Designing a minibinder against ribosomal protein bS20

The binder covers a mostly helical surface of small ribosomal subunit protein bS20 from Planctomycetota, where exposed nonpolar side chains lie among lysines and arginines. All structures and binding effects here are computed, not measured, and may be mistaken.

Target: MAHSLSANKRIRQNAKRRLRNRLQKKNVKLHIRKVEELLVKKDATAAATAIRDAQRTLDRMGVKKALHPNTVARRKSRMARRLNAVMKAASAG

Starting binder, 84 residues: SSSKKALKMFKEVLLEVLEDFRDMDDEEILAMALAIKAGAAKLYKLTGDEEFLEPAEEAVEAMTEPDEDPDEAVRKLREKFMSN

Backbone model:
Amino acid sequence: MAHSLSANKRIRQNAKRRLRNRLQKKNVKLHIRKVEELLVKKDATAAATAIRDAQRTLDRMGVKKALHPNTVARRKSRMARRLNAVMKAASAG
Amino acid sequence: SSSKKALKMFKEVLLEVLEDFRDMDDEEILAMALAIKAGAAKLYKLTGDEEFLEPAEEAVEAMTEPDEDPDEAVRKLREKFMSN
Repeated sequence: MAHSLSANKRIRQNAKRRLRNRLQKKNVKLHIRKVEELLVKKDATAAATAIRDAQRTLDRMGVKKALHPNTVARRKSRMARRLNAVMKAASAG
Repeated sequence: SSSKKALKMFKEVLLEVLEDFRDMDDEEILAMALAIKAGAAKLYKLTGDEEFLEPAEEAVEAMTEPDEDPDEAVRKLREKFMSN
């Protein structure tokens, strides 16, 4: 019986995840394709701008009155710090 | 040399996100996926090393297309990323 409560929660979470994955997959692929197209054109400035625009679009989609914006912001900040450390290592040579 | 170190650090960041992504909602997953692809593109521009691109694509695919066994997918990526 304890497994029934966990199983029901997992079933509801799985259904939400499948629906959301279809939507997010389409949106993510569109943004990734745009960045890849600009890289193929060898326009580093336009690619950097397109990445920035995609991040703004994502912020508007994700920050539209989210119930827990501090958690999202904290993870985003942590990711940015870690990626900056990678960039620094790549540049330090 | 520095590119190899940066690639290893980048893979470690990807693995950490992959361990946490099932606790994220859809907006967070999209935010992390886009940040990963943006980071890979910038690292490619800085280094000229295409080896940053495939790990990022694999991590994003695992996060945005979790199939029947997402734990197995992450385990396979961890194994691949840690093989030197």

At the start, the binder's first helix lies along the target from M79 to A90. Its second helix reaches target V28, I32, L39 and L58, and also touches M79 and M87. Binder E16, E28, K37 and E65 form salt bridges with target R82, R75, E36 and K29, respectively. Each trial edits the parent, meaning the best design so far.

Trial 1. E27->M raises the predicted affinity. The glutamate, in the binder's second helix, lies against target M61, while the methionine rests on target Q55 and L58 in a shifted pose. An uncharged, flexible side chain probably suits this largely nonpolar patch better than a carboxylate does, although the shift changes other contacts too. This design becomes the parent.

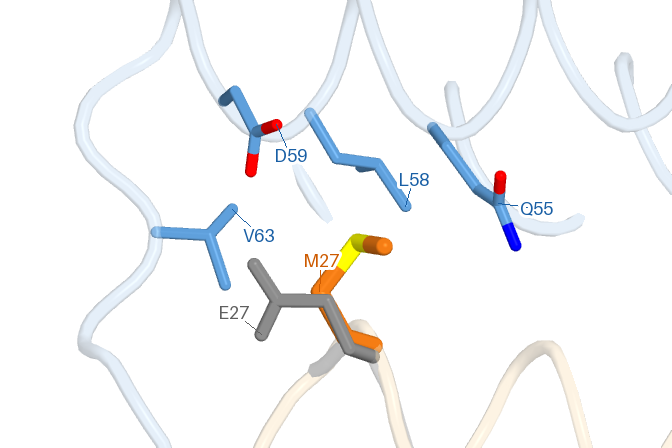
Binder E27->M beside target Q55, L58, D59 and V63, with the old side chain gray, the new one orange and target residues blue. Throughout, dashed lines are the polar contacts of just the one model drawn; a bond that most other predictions lack is treated as absent in the text.

Trial 2. D20->E/D26->E leaves the predicted affinity about the same. In the first helix, binder D20 only leans on target R75, whereas the longer glutamate forms salt bridges with R75 and R78. In the second, binder D26 gives up a salt bridge to target K25 and contact with V63, and its replacement merely grazes N21, Q24 and K25. Gain and loss may cancel. The parent stays.

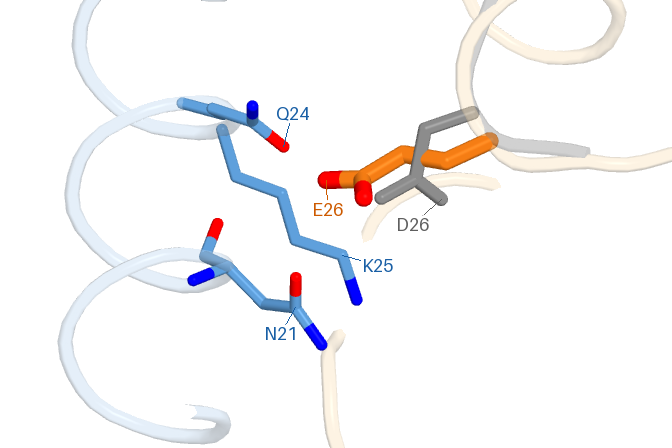
Binder D26->E with target N21, Q24 and K25.

Trial 3. L34->Y/E61->Y is less likely to bind, by the model, and yields no reliable pose. In the parent, binder L34 sits against target I32 and V35, and E61 in the third helix pairs with target K29. One tyrosine may crowd a nonpolar site and the other removes a charge pair, but their effects cannot be separated. Neither is kept.

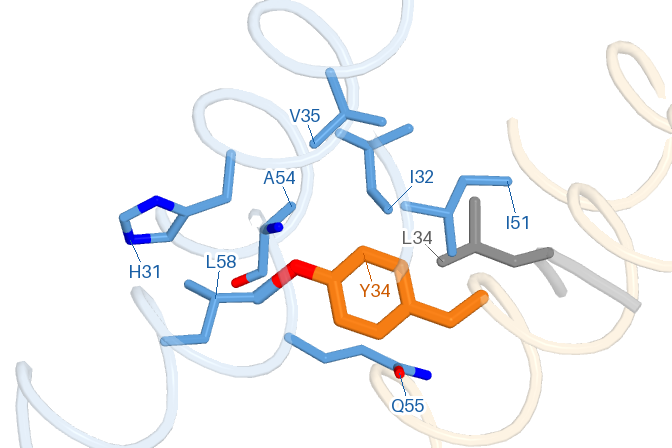
Binder L34->Y among target H31, I32, V35, I51, A54, Q55 and L58.

Trial 4. S2->P/I36->L is superior by the score. At the tip of the binder's first helix, a hydrogen bond from serine to the backbone of target G93 gives way to proline resting on target A92. Binder position 36 touches target M79 with either side chain. Proline is well tolerated at the start of a helix, and leucine favors helices more than isoleucine does, so either could help. Both edits enter the parent.

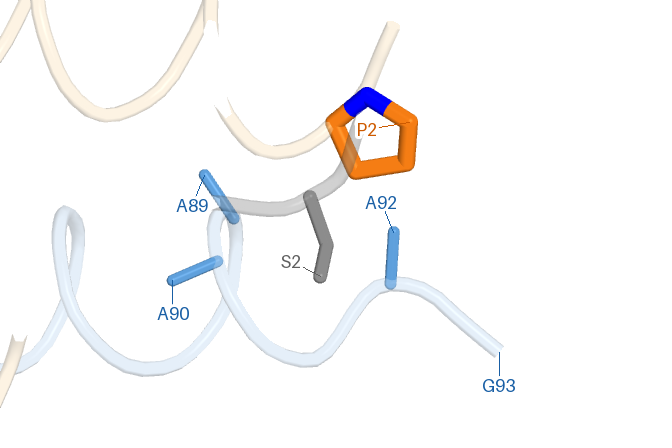
Binder S2->P near target A89, A90, A92 and G93.

Trial 5. With A41->V/T64->L, the design is about as likely to bind as the parent, by the model. Binder A41 has no consistent partner, while valine reaches target L39, A48 and I51. In the third helix, binder T64 rests on target K29, but leucine only brushes K29 and I32. The pose moves and binder V17 leaves target M79, so the new packing may be offset elsewhere. The parent is unchanged.

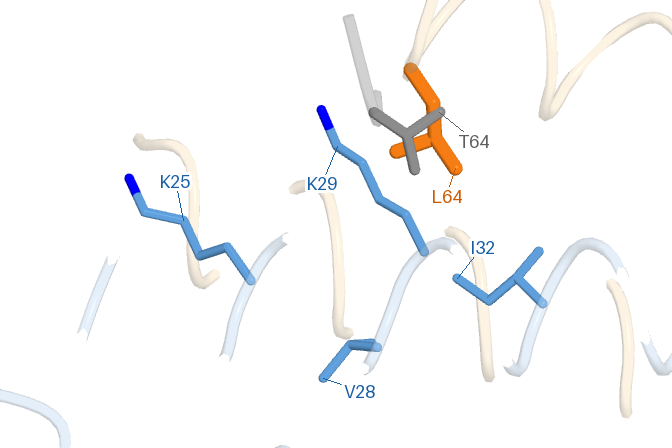
Binder T64->L with target K25, V28, K29 and I32.

Trial 6. Predicted affinity is far lower for P2->Y/V13->Q, and the model cannot place the binder with confidence. The parent's P2 touches target A92, and its V13, midway along the first helix, lies against target R82 and L83. A polar amide in that packed position is a plausible cause, though the bulky tyrosine may contribute. Both edits are dropped.

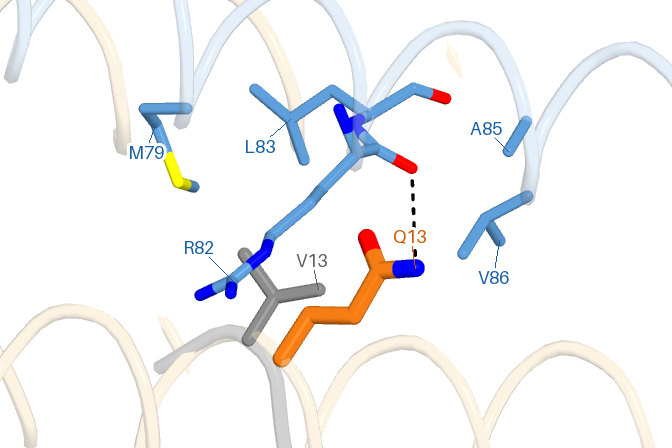
Binder V13->Q beside target M79, R82, L83, A85 and V86.

Trial 7. E12->Q/L34->N is far inferior by the score, again with no dependable pose. Binder E12, in the first helix, hardly reaches target R82, whereas L34 sits on target V35. Suspicion therefore falls on the asparagine, which brings a short polar group to a nonpolar surface, but the trial does not isolate it. The pair is discarded.

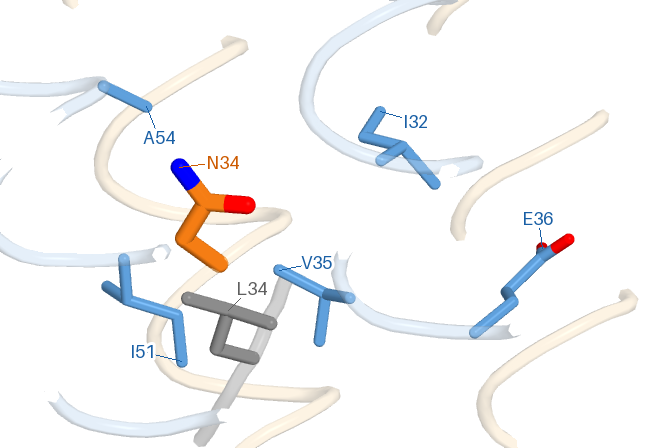
Binder L34->N among target I32, V35, E36, I51 and A54.

Trial 8. L30->Y lowers the predicted affinity. The leucine, in the binder's second helix, touches target H31 and I32, and the tyrosine spreads over K25, V28, K29 and I32. The pose shifts, and binder D25 loses its contact with target K65 and its hydrogen bond to the A66 backbone. The ring seems to fit only by displacing the binder, so leucine stays.

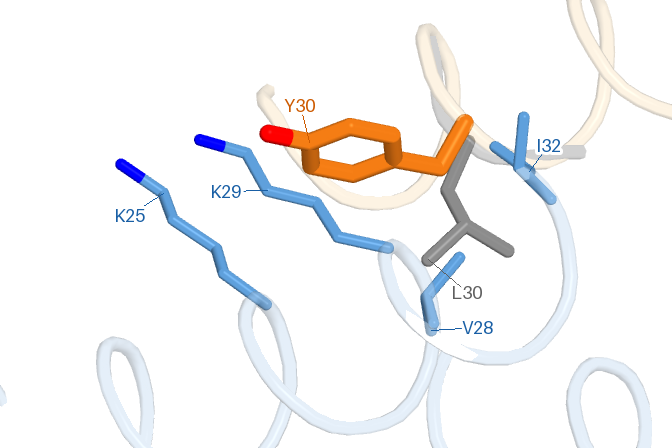
Binder L30->Y against target K25, V28, K29 and I32.

Trial 9. The L34->F design is less likely to bind, by the model. Where leucine touches target V35, phenylalanine also reaches H31, I32, I51 and A54. Meanwhile binder D26 loses its salt bridge to target K25, and D25 leaves target K65. Together with the tyrosine and asparagine variants, this suggests a site that prefers a medium aliphatic side chain, even though a ring touches more. The edit is set aside.

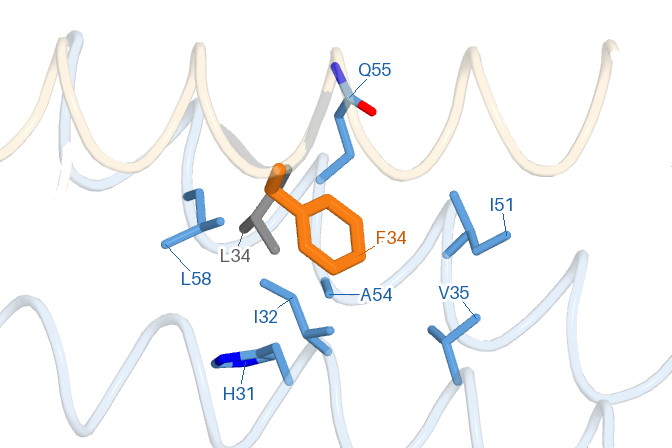
Binder L34->F among target H31, I32, V35, I51, A54, Q55 and L58.

Trial 10. By the score, F10->M/L30->M is inferior to the parent. Binder F10, in the first helix, rests on target L83, but methionine there only skims V86. At binder position 30, methionine keeps target H31 and I32 and adds A54. One salt bridge goes (binder E16 with target R78) and another forms (binder D20 with target R75). The lost aromatic packing is the likelier cost. Neither edit is retained.

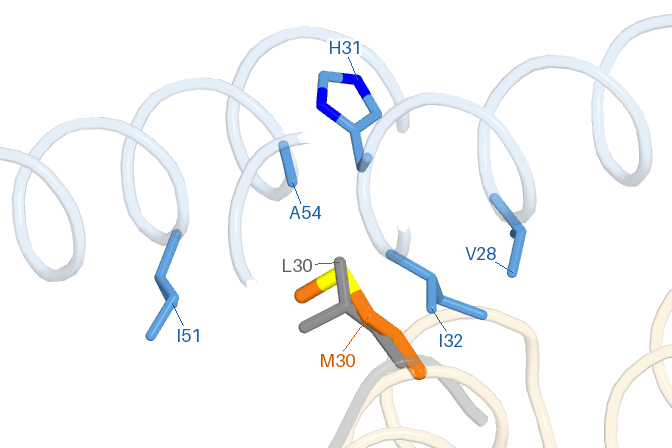
Binder L30->M with target V28, H31, I32, I51 and A54.

Trial 11. E12->P/T64->S has a much lower predicted affinity. The edited sites' contacts do not explain it: binder position 12 still grazes target R82, and position 64 still touches target K29. Proline inside the first helix removes a backbone hydrogen bond and may distort it. Farther off, binder D25 loses its hold on target A66. The parent stands.

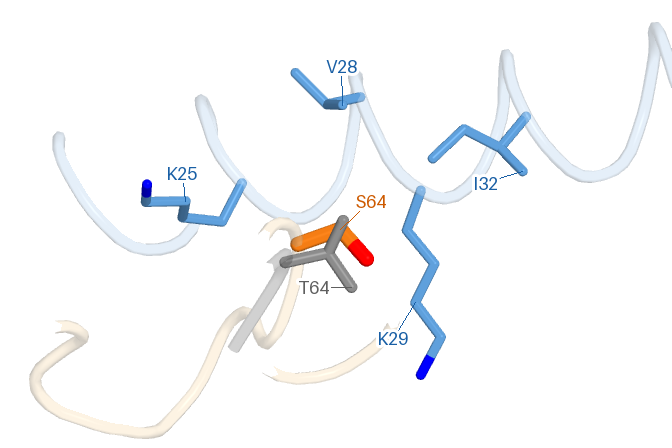
Binder T64->S near target K25, V28, K29 and I32.

Trial 12. The model rates F10->S/E61->Q as far less likely to bind and settles on no trustworthy pose. Serine is too small and polar to replace binder F10 on target L83, and glutamine lacks the charge that pairs binder E61 with target K29. Either loss could matter, and both edits are rejected.

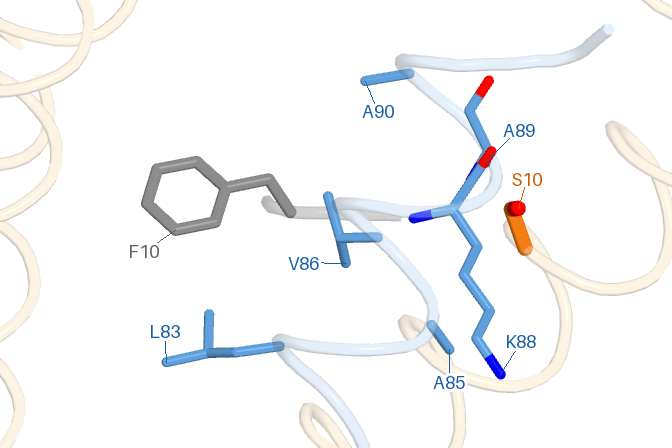
Binder F10->S with target L83, A85, V86, K88, A89 and A90.

Trial 13. F10->M on its own is inferior by the score. As in trial 10, the binder's contact with target L83 is replaced by a glancing one with V86, and a new salt bridge from binder D20 to target R75 does not compensate. This edit could thus account for that earlier decline by itself. The broad, rigid ring apparently covers L83 in a way a flexible chain cannot, and it stays.

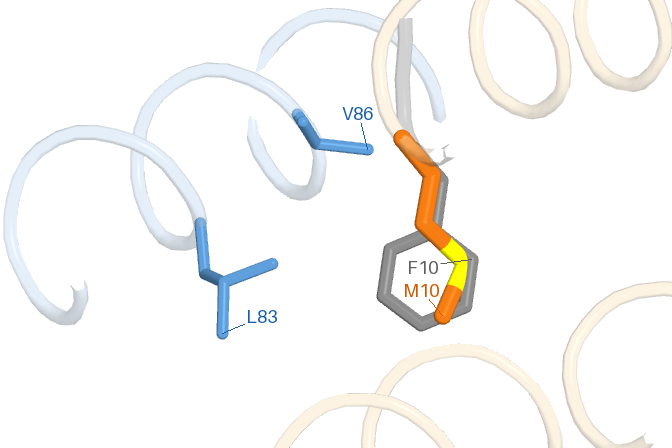
Binder F10->M beside target L83 and V86.

Trial 14. Predicted affinity falls sharply with D25->E/A33->L. Binder D25, in the loop before the second helix, touches target K65 and A66 and hydrogen-bonds to the A66 backbone, while glutamate touches L67 instead. Binder A33 fits against target I32, which the larger leucine scarcely contacts. Binder D26 also loses its salt bridge to target K25. Both sites may need short side chains, though the blame cannot be divided. Neither edit carries forward.

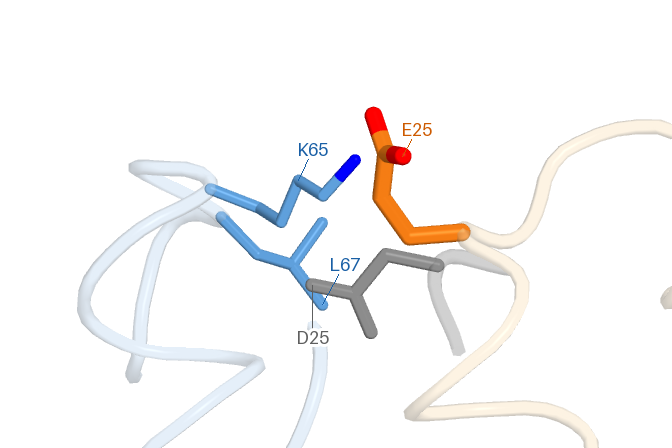
Binder D25->E near target K65 and L67.

Trial 15. K37->L/T64->L makes the design more likely to bind, by the model. Binder K37, in the second helix, forms a salt bridge with target E36, whereas leucine lies across V35, E36 and L39. Binder position 64 goes from resting on target K29 to hydrogen-bonding with it through the backbone, and the pose shifts. Nonpolar cover at position 37 may be worth more than an exposed charge pair. T64->L brings no net gain in trial 5, but it has a different partner there, so the credit remains shared. This is the new parent.

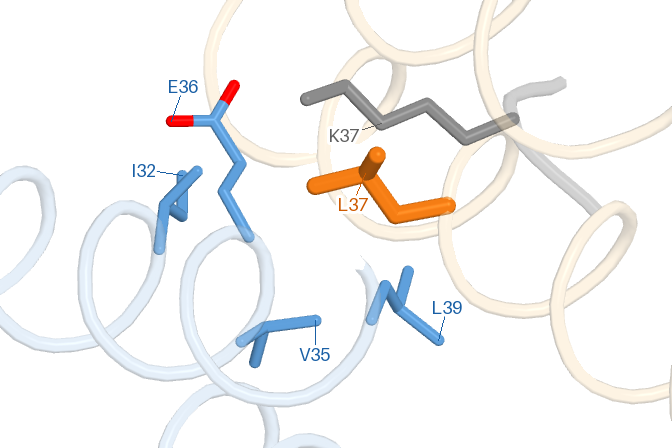
Binder K37->L against target I32, V35, E36 and L39.

Trial 16. K42->M/L77->M gives a lower predicted affinity. Binder position 42, in the second helix, touches target M87 before and after, and position 77, in the fourth, has no lasting target contact in either form. Elsewhere, binder M32 leaves target R75 and L46 leaves target A90, but the edited sites offer no clear explanation. The parent is retained.

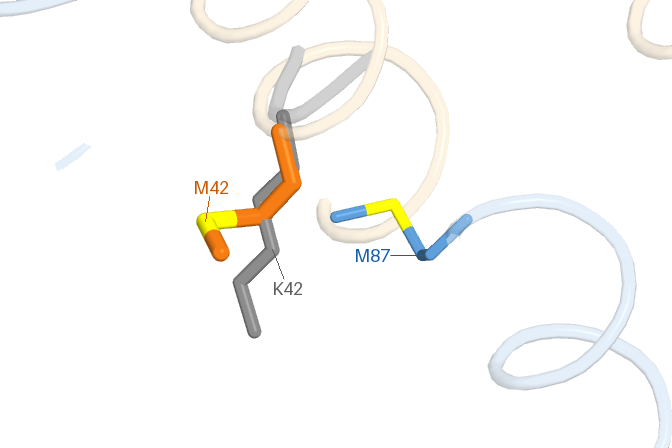
Binder K42->M beside target M87.

Trial 17. The score ranks F10->L/E50->K as inferior. Leucine at binder position 10 only brushes target L83 and V86, much as methionine falls short of the ring's packing on L83. In the third helix, binder E50 forms a salt bridge with target K42, and lysine puts two positive charges close together instead. Both changes look unfavorable, and neither is adopted.

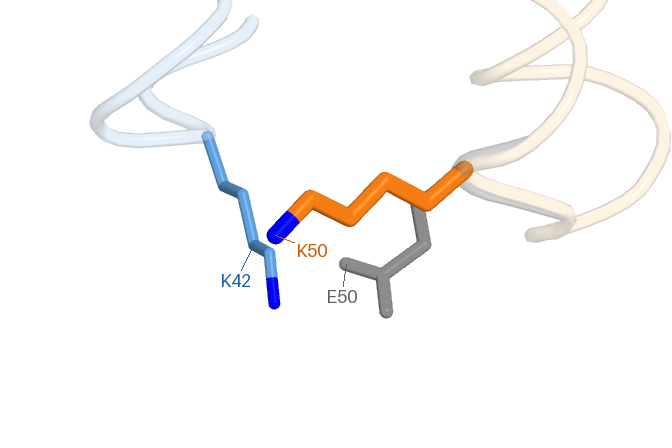
Binder E50->K next to target K42.

Trial 18. L30->I/L43->P is less likely to bind, by the model. Binder L30 spans target K25, V28 and I32, while isoleucine keeps only V28. Binder L43 covers target V86 and M87, while proline keeps only M87 and may also bend the second helix. Packing thins at both sites, and the parent stays.

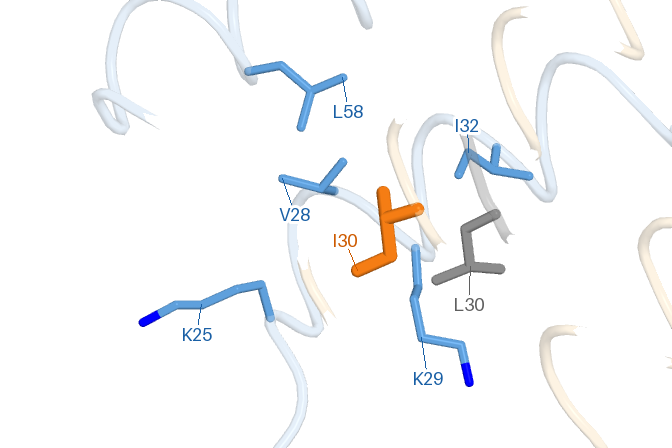
Binder L30->I with target K25, V28, K29, I32 and L58.

The best design overall comes from trial 15 and carries S2->P/E27->M/I36->L/K37->L/T64->L. Its predicted affinity is far higher than that of the starting binder, and its modelled interface is confident.

Final binder: SPSKKALKMFKEVLLEVLEDFRDMDDMEILAMALALLAGAAKLYKLTGDEEFLEPAEEAVEAMLEPDEDPDEAVRKLREKFMSN

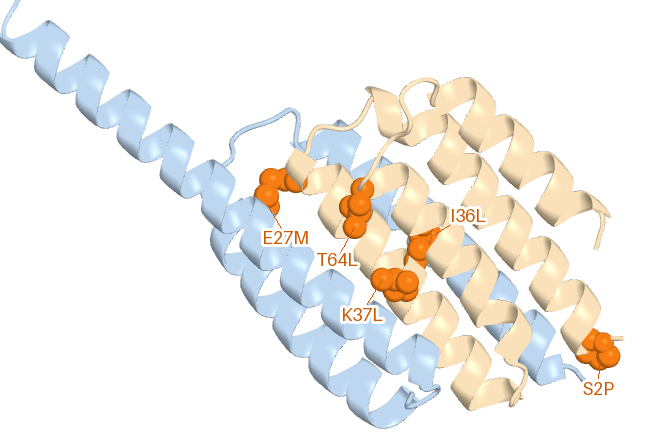
The final complex, with the target pale blue, the binder pale orange and side chains that differ from the start as orange spheres.

The predictions favor a nonpolar center on the binder's first two helices. The best-supported choices, each tested by a single edit, are phenylalanine at binder position 10 on target L83, methionine at 27 near target L58 and M61, leucine at 30 on target V28 and I32, and leucine at 34, which ends up against target I51, A54, Q55 and L58. Paired edits give weaker support to binder V13 on target R82, L36 on M79, L37 on V35 and L39, and L43 on V86 and M87.

Around that center, the models favor acidic side chains facing the target's basic ones: binder E16 with target R78 and R82, D26 with K25, E28 with R75, E50 with K42, and E61 and E65 with R33, the latter also with K29. They disfavor rings at binder positions 30 and 34 and loss of the ring at 10. On less direct evidence, they also argue against polar residues at 13 and 34, a positive charge at 50, enlarging both 25 and 33, and proline within a helix. Extra contacts count for little in these predictions when they come at the cost of neighboring ones.